# Reading a nanobody interface on a putative Se/S carrier protein

The target is a putative Se/S carrier protein-like domain-containing protein from Eubacteriales, and the sequence used here may be just one domain of it.

Target sequence: MKNYYILFANYTEGLLLHDLLKANGHKARISPTPRTIQGSVPCGMSLLVKEEDIEGVKACIEENKAVYHDIVETECLIKSDRNKFC

The binder is a 121-residue nanobody (VHH), numbered sequentially along its chain rather than by an antibody scheme.

Starting design: QVQLVESGGGLVQAGGSLRLSCAASGYTDSINEMGWFRQAPGKEREGVAAMVLFIGYPLYADSVKGRFTISRDKGKNTVYLQMDSLKPEDTATYYCAALLDFNYDFEYDQWGQGTQVTVSS

Predicted structure:
């Protein structure tokens, strides 16, 4: 199962997109950005989106010209030892 | 495992105020959000307010905006719900709940036992 992290330059962009997605019935969770994918992005806030929801989210972003930095695909949710990297 | 303990419920007249508290214990480092849900008899449980802990960001249901305020203690996993201008329709069992950072389904899966809030007319 794949998960998607939407990355942002700042918290304002992240919160605006979160509110937009919620208003349009799309599921996205405010999540700390995993260190392994944050790279040089200055903001440690991301939106976590499940595979089944990502196409609707992308469509909503495009239709509304919402601002974000990047969308990163991961093979699984990064969790404790019991849920190692798939 | 996370344990959630609510307090502060009671009986109050319309227009009055109550403050609910929820203290989390156990493996609290894994908590992403803490919040409040309520359920009145014959109704579905509904979200009231939540706090995204790592950024201190509050979320509110439209029905309580401007009347309820969620807050937290600094350095502790305790959240509060200040309920002002209470109405009889706010009468419900209020549950503290937590969303863990590894919860794949994005569902609150840690629940308190609930505290009764009754608002008399």
């Amino acid at each position: 199962m794949k998960n998607y992290y939407i990355l942002f330059a700042n918290y304002t962009e992240g919160l605006l997109l979160h509110d937009l997605l919620k208003a349009n019935g799309h599921k996205a969770r405010i999540s700390p950005t995993p260190r392994t994918i944050q790279g040089s992005v200055p903001c440690g806030m991301s939106l976590l989106v499940k595979e089944e929801d990502i196409e609707g989210v992308k469509a909503c972003i495009e239709e509304n010209k919402a601002v974000y930095h990047d969308i990163v695909e991961t093979e699984c949710l990064i969790k404790s030892d019991r849920n190692k990297f798939c | 495992q996370v344990q959630l303990v609510e307090s502060g419920g009671g009986l109050v007249q319309a227009g009055g105020s109550l403050r609910l508290s929820c203290a989390a214990s156990g493996y609290t480092d894994s908590i992403n959000e803490m919040g409040w849900f309520r359920q009145a008899p014959g109704k579905e449980r509904e979200g009231v307010a939540a706090m995204v802990l790592f950024i201190g960001y509050p979320l509110y249901a439209d029905s309580v905006k401007g009347r309820f305020t969620i807050s937290r203690d600094k350095g502790k996993n305790t959240v509060y719900l200040q309920m002002d201008s209470l109405k009889p329709e706010d009468t419900a069992t209020y549950y503290c709940a937590a969303l863990l950072d590894f919860n794949y389904d994005f569902e609150y899966d840690q629940w308190g036992q609930g505290t009764q809030v009754t608002v008399s007319s």

The site centres on a target strand running from R29 to P32. At the start, the binder's CDR2 loop covers I30 to P32 and reaches the helical residues Y11 and L15, while CDR3 lies against R29, L48 and K50.

Every structure and outcome here is a computed prediction, untested by experiment. Each mutant is made from the incumbent, the best design so far, and compared with it.

## CDR3 and CDR2 along the central strand

Does D101->L + Y104->M leave binding unchanged? No, predicted binding goes up. In CDR3, D101 has no steady partner, whereas L101 rests against the target's P32 and makes a backbone hydrogen bond to R29. Position 104 trades the target's M1 for N3, L48 and C86, and the binder shifts on the surface. Leucine plausibly suits the nonpolar proline ring better than a charged aspartate does, but the changes arrive together, so neither can claim the gain. This mutant becomes the incumbent.

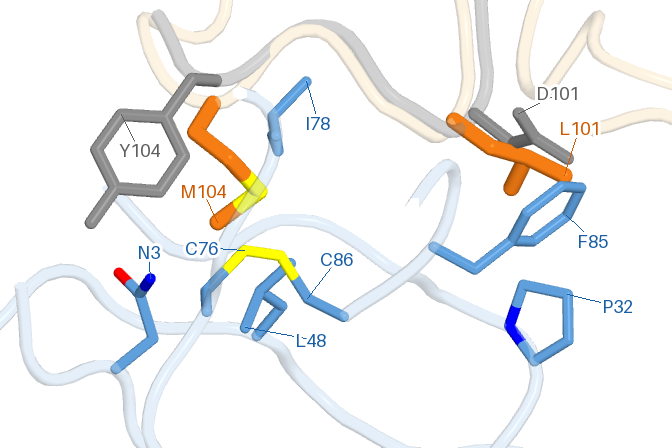
D101->L + Y104->M near the target's N3, P32, L48 and C86, with old side chains in gray, new ones in orange and target residues in blue. Only one of the repeated predictions is pictured each time, with dashes for its possible hydrogen bonds; the text counts only contacts that most of the models share.

Would dropping Y57->R + L101->F from the panel mean missing a better binder? No, predicted binding declines sharply. In the incumbent, Y57 of CDR2 lies against the target's L15 and I30 and hydrogen-bonds to D19, while L101 meets R29 and P32. The mutant cannot be placed on the target with confidence. Arginine might pair with D19 but lacks tyrosine's aromatic ring, and phenylalanine may be too bulky beside P32. Either change, or both, could be responsible.

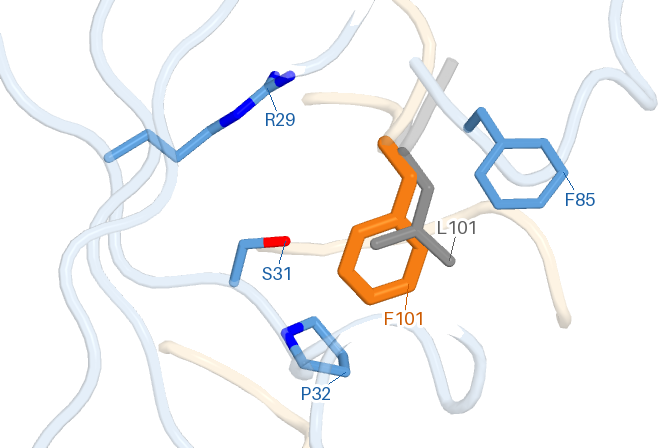
L101->F beside the target's R29, S31, P32 and F85.

Would F102->Q be a stronger or a weaker candidate for binding the target? Neither; it is predicted to be about equivalent. F102 in CDR3 only grazes the target's K84, and the glutamine settles against F85 instead. Elsewhere, the binder's F106 loses touch with K27. That a large aromatic and a polar amide do equally well suggests this position contributes little. The incumbent stays.

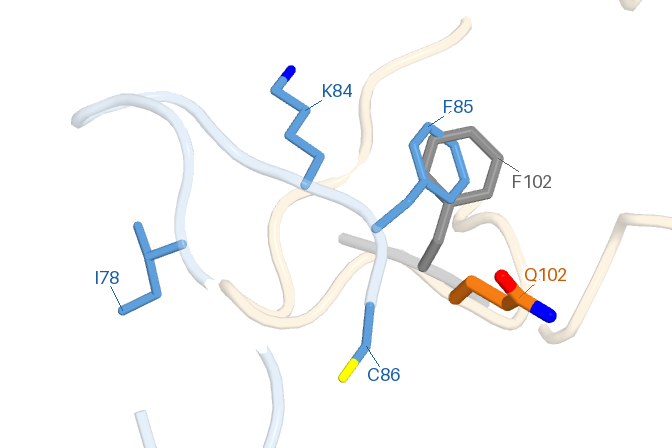
F102->Q near the target's I78, K84, F85 and C86.

Does F54->P leave binding unchanged? No, predicted binding goes down a long way. F54 in CDR2 spreads its ring across the target's I30, S31, P32 and M45, a largely nonpolar patch. With proline there, no reliable complex emerges. Proline both removes the broad ring and constrains the loop's backbone, and this mutant alone cannot separate those effects.

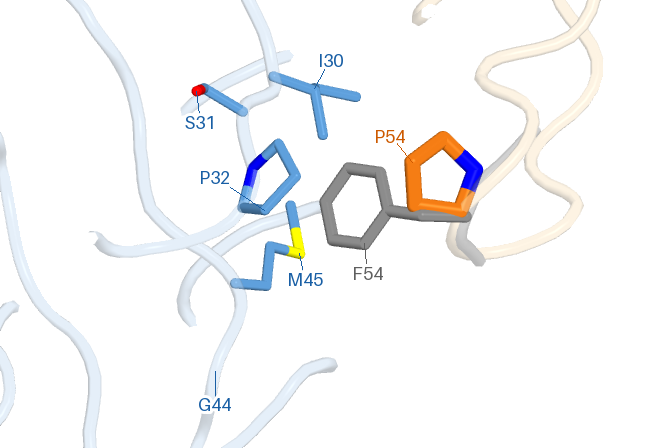
F54->P laid onto the earlier design's pose, with the target's I30, S31, P32, G44 and M45.

Would leaving out L99->Q mean missing a better binder? Yes, it is predicted to bind better. Both leucine and glutamine at this CDR3 position lie against the target's R29, and the only other difference is that the binder's F106 loses its contact with K27. The contacts do not explain the gain. A polar amide may be more comfortable beside a charged arginine, but that is an inference. Q99 joins L101 and M104 in the new incumbent.

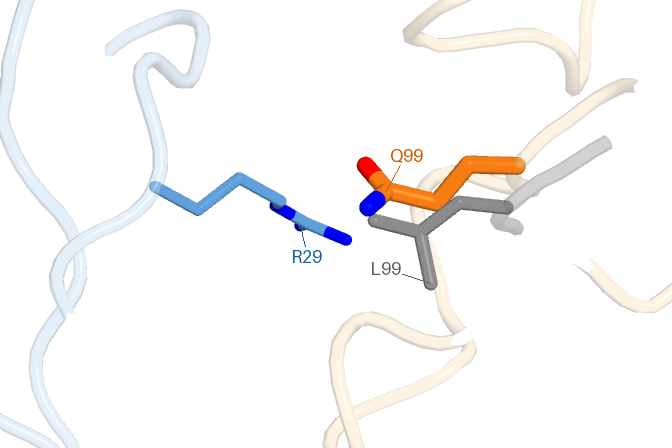
L99->Q beside the target's R29.

Is N103->Q a stronger or a weaker candidate? Weaker, the prediction suggests. This CDR3 residue keeps its backbone hydrogen bond to the target's R29, as a bond made through the main chain well might. The losses fall on its neighbours: M104 leaves the target's L48, and D105 gives up its salt bridge with K50. The longer side chain may nudge the loop, though it is unclear whether those losses cause the decline. N103 is retained.

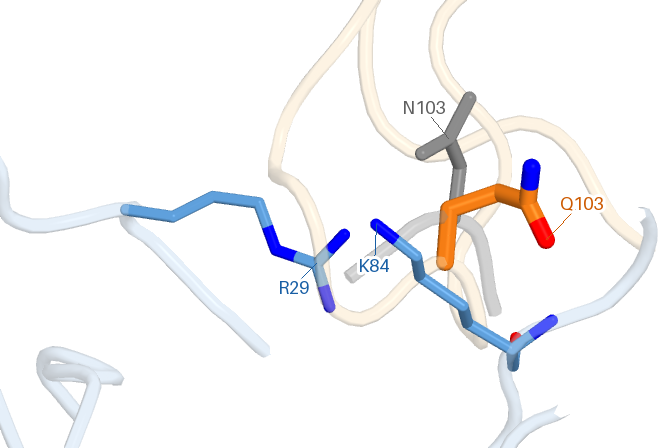
N103->Q near the target's R29 and K84.

## CDR2 and CDR1 around the target's I30

Does F54->L leave binding unchanged? No, modelled binding falls steeply. Phenylalanine's contacts with the target's I30, S31, P32 and M45 give way to a complex too uncertain to interpret. Leucine is hydrophobic and has none of proline's backbone restrictions, so nonpolar character alone seems insufficient. The patch probably needs the reach and flat face of the ring.

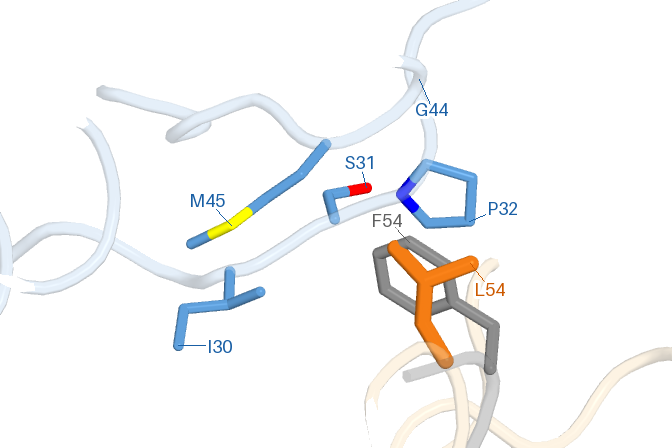
F54->L with the target's I30, S31, P32, G44 and M45.

If F54->A were dropped from the panel, would a better binder be missed? No, it is expected to bind far more weakly. Alanine leaves only a methyl group where the ring spanned the target's I30 to P32 and M45, and again the binder finds no dependable position. This points to the missing ring as a sufficient reason for the proline result too.

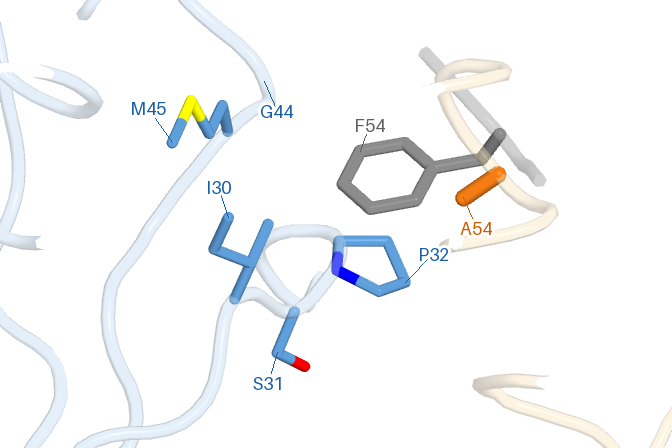
F54->A with the target's I30, S31, P32, G44 and M45.

Would N32->F make a stronger or a weaker candidate? Much weaker, by prediction. The binder's N32, in CDR1, hydrogen-bonds to the backbone of the target's I30. Phenylalanine's side chain cannot make that bond and needs considerably more room, and the mutant has no convincing placement. Although I30 is hydrophobic, its backbone is polar, and a small polar partner appears to suit it here. The incumbent is unchanged.

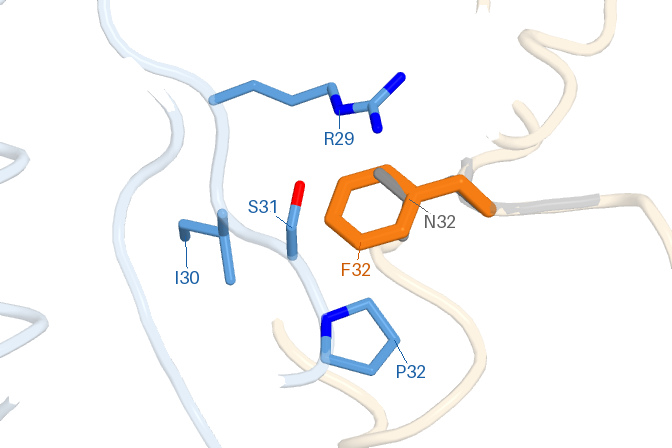
N32->F laid onto the earlier design's pose, with the target's R29, I30, S31 and P32.

## Binder positions 106, 54 and 100

Does F106->Y leave binding unchanged? No, computed binding goes up. F106 in CDR3 sits against the target's A28, R29, L48 and K50. Tyrosine keeps A28, R29 and K50, gives up L48, and reaches K27, V49 and D53. It also forms hydrogen bonds to D53 and to the backbone of K50. The added hydroxyl probably explains the gain, since it gives the ring a polar tip where the target offers polar partners.

Elsewhere, the binder's L59 meets the target's H18, and a backbone hydrogen bond to R29 passes from N103 to D105. The incumbent now carries Q99, L101, M104 and Y106.

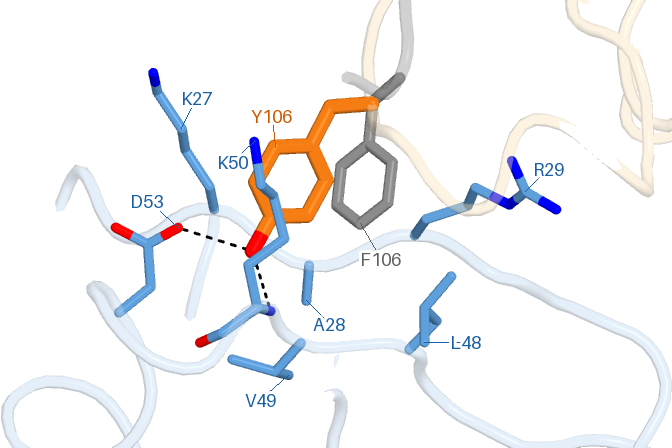
F106->Y among the target's K27, A28, R29, L48, V49, K50 and D53.

Would skipping Y106->G mean missing a better binder? No, predicted binding drops heavily. Glycine merely brushes the target's R29, leaving behind tyrosine's packing and its hydrogen bonds to K50 and D53. The binder's D105 loses both its backbone bond to R29 and its salt bridge with K50, and M104 parts from F85, although N103 regains its backbone bond to R29. The tyrosine seems to hold this stretch of CDR3 in place as well as making contacts of its own.

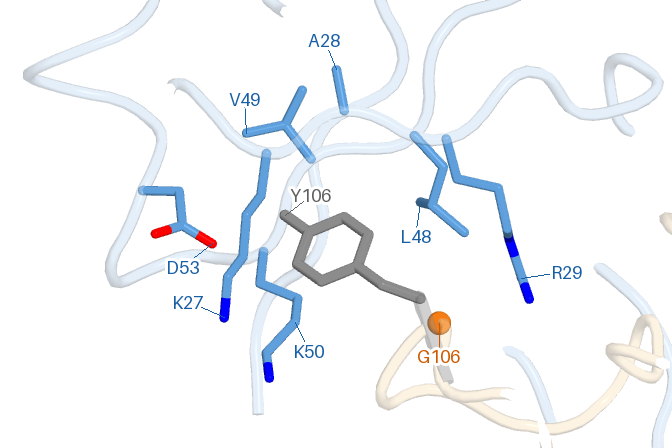
Y106->G among the target's K27, A28, R29, V49, K50 and D53.

Would F54->N + L100->F be a stronger or a weaker candidate? Far weaker, according to the prediction. The incumbent's F54 covers the target's I30, S31, P32 and M45, while L100 in CDR3 has only a glancing contact with R29. No trustworthy arrangement is found for the mutant. A small polar asparagine is a poor match for the nonpolar patch, and the earlier changes at 54 make it the likelier cause. The effect of L100->F alone remains unknown.

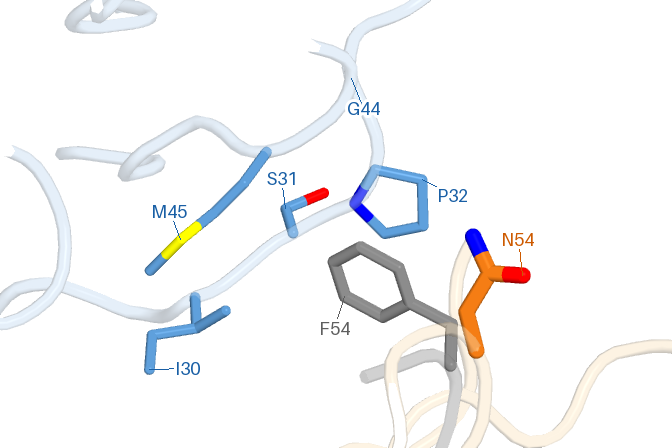
F54->N with the target's I30, S31, P32, G44 and M45.

## CDR3 positions 103 to 106 and the CDR2 patch

Does N103->E leave binding unchanged? Yes, it is essentially unchanged in the prediction. By now the binder's N103 only skims the target's N83 and K84, and glutamate finds no lasting partner, despite the nearby lysine. M104 loses the target's F85 and D105 loses its salt bridge with K50, at no evident cost.

That salt bridge is therefore a doubtful explanation for the decline with N103->Q. Glutamate and glutamine are also similar in size, so length alone cannot account for it, although the two are tried in different incumbents. N103 stays.

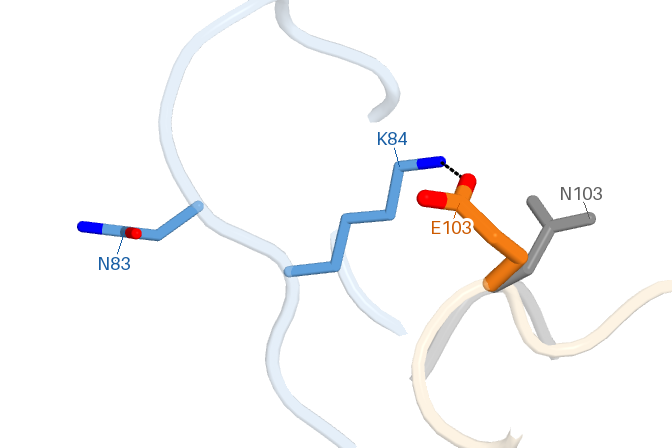
N103->E near the target's N83 and K84.

Would setting aside M104->Y mean missing a better binder? Yes, it is expected to bind better. The binder's M104 lies against F85 and C86 at the target's C-terminus. Tyrosine keeps both contacts and adds a hydrogen bond to the backbone of C86, which plausibly accounts for the improvement.

This restores the starting residue, but in a different setting, since the original Y104 touched the target's M1. It also shows why methionine could not be credited for the first mutant's gain. The new incumbent carries Q99, L101 and Y106, with tyrosine back at 104.

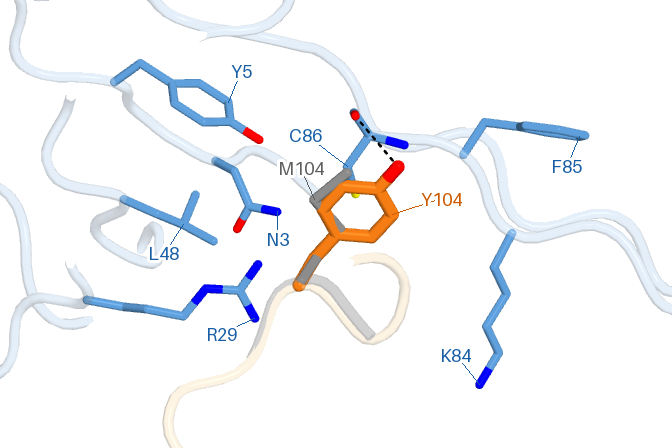
M104->Y near the target's N3, Y5, L48, F85 and C86.

With Y104 in place, is Y106->G a stronger or a weaker candidate? Much weaker, the modelling suggests. Once more, glycine keeps only a faint touch on the target's R29, and the contacts around K50 and D53 vanish. The binder's L101 and D105 both lose their backbone bonds to R29, and the salt bridge between D105 and K50 breaks. The tyrosine at 104 evidently cannot make up for the one missing at 106.

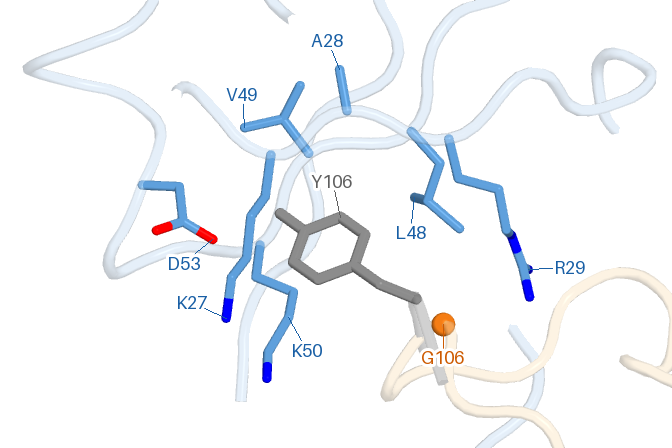
Y106->G with the target's K27, A28, R29, L48, K50 and D53.

Does F54->V leave binding unchanged? No, predicted binding goes down sharply. Valine is nonpolar, but short and branched close to the backbone, so it probably cannot span the target's I30, S31, P32 and M45 as phenylalanine does. The binder's position again becomes uncertain, even with the improved CDR3.

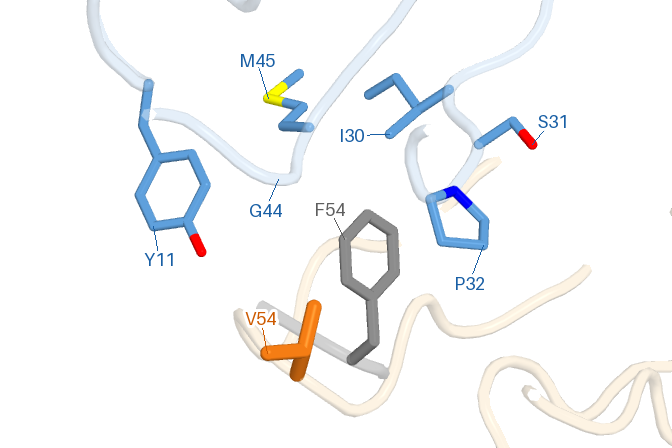
F54->V with the target's Y11, I30, S31, P32 and M45.

Would omitting Y106->E mean missing a better binder? No, computed binding declines greatly. Glutamate could in principle pair with the target's K27 or K50, yet it hardly reaches R29 and keeps none of tyrosine's other contacts. The binder shifts, its Y104 exchanges the target's F85 for L48, and L101 and D105 lose their backbone bonds to R29. As with glycine, the missing ring is the likely problem, and a negative charge near the target's D53 may add to it.

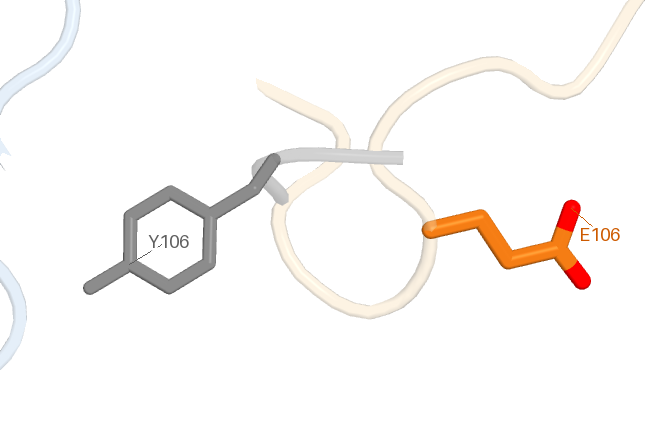
Y106->E, with the old binder laid onto the new pose.

## The whole interface

The best design overall is the incumbent produced by M104->Y. It differs from the start by L99->Q + D101->L + F106->Y, is predicted to bind far better, and has a confidently modelled interface.

Final design: QVQLVESGGGLVQAGGSLRLSCAASGYTDSINEMGWFRQAPGKEREGVAAMVLFIGYPLYADSVKGRFTISRDKGKNTVYLQMDSLKPEDTATYYCAAQLLFNYDYEYDQWGQGTQVTVSS

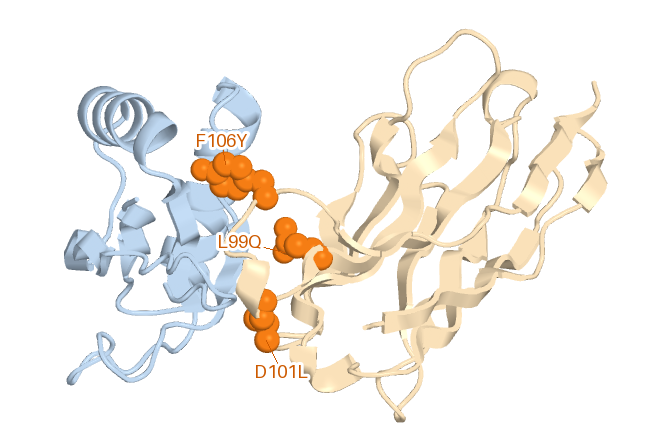
The final complex, with the target in pale blue, the binder in pale orange and the side chains that differ from the start as orange spheres.

The predictions favor a binder with aromatic anchors on both sides of the target's R29 to P32 strand. Phenylalanine at 54 covers I30, S31, P32 and M45, and every replacement tried is predicted to be far worse, though no other aromatic is among them. At 106, a ring seems essential, and tyrosine is preferred for its hydrogen bonds to D53 and the K50 backbone. Tyrosine is also favored over methionine at 104, where it meets the target's F85 and C86.

Along the strand itself, the predictions favor a small polar N32 against the backbone of I30, glutamine over leucine at 99, and a CDR3 whose backbone bonds to R29 through L100, L101 and D105. L101 against the target's P32 and Y57 against L15 belong to the best design, but neither is tested alone. Position 102 tolerates glutamine, and 103 gives mixed results, with nothing gained at either.

What the predictions argue against is a smaller or non-aromatic residue at 54, glycine or glutamate at 106, and a bulky ring at 32.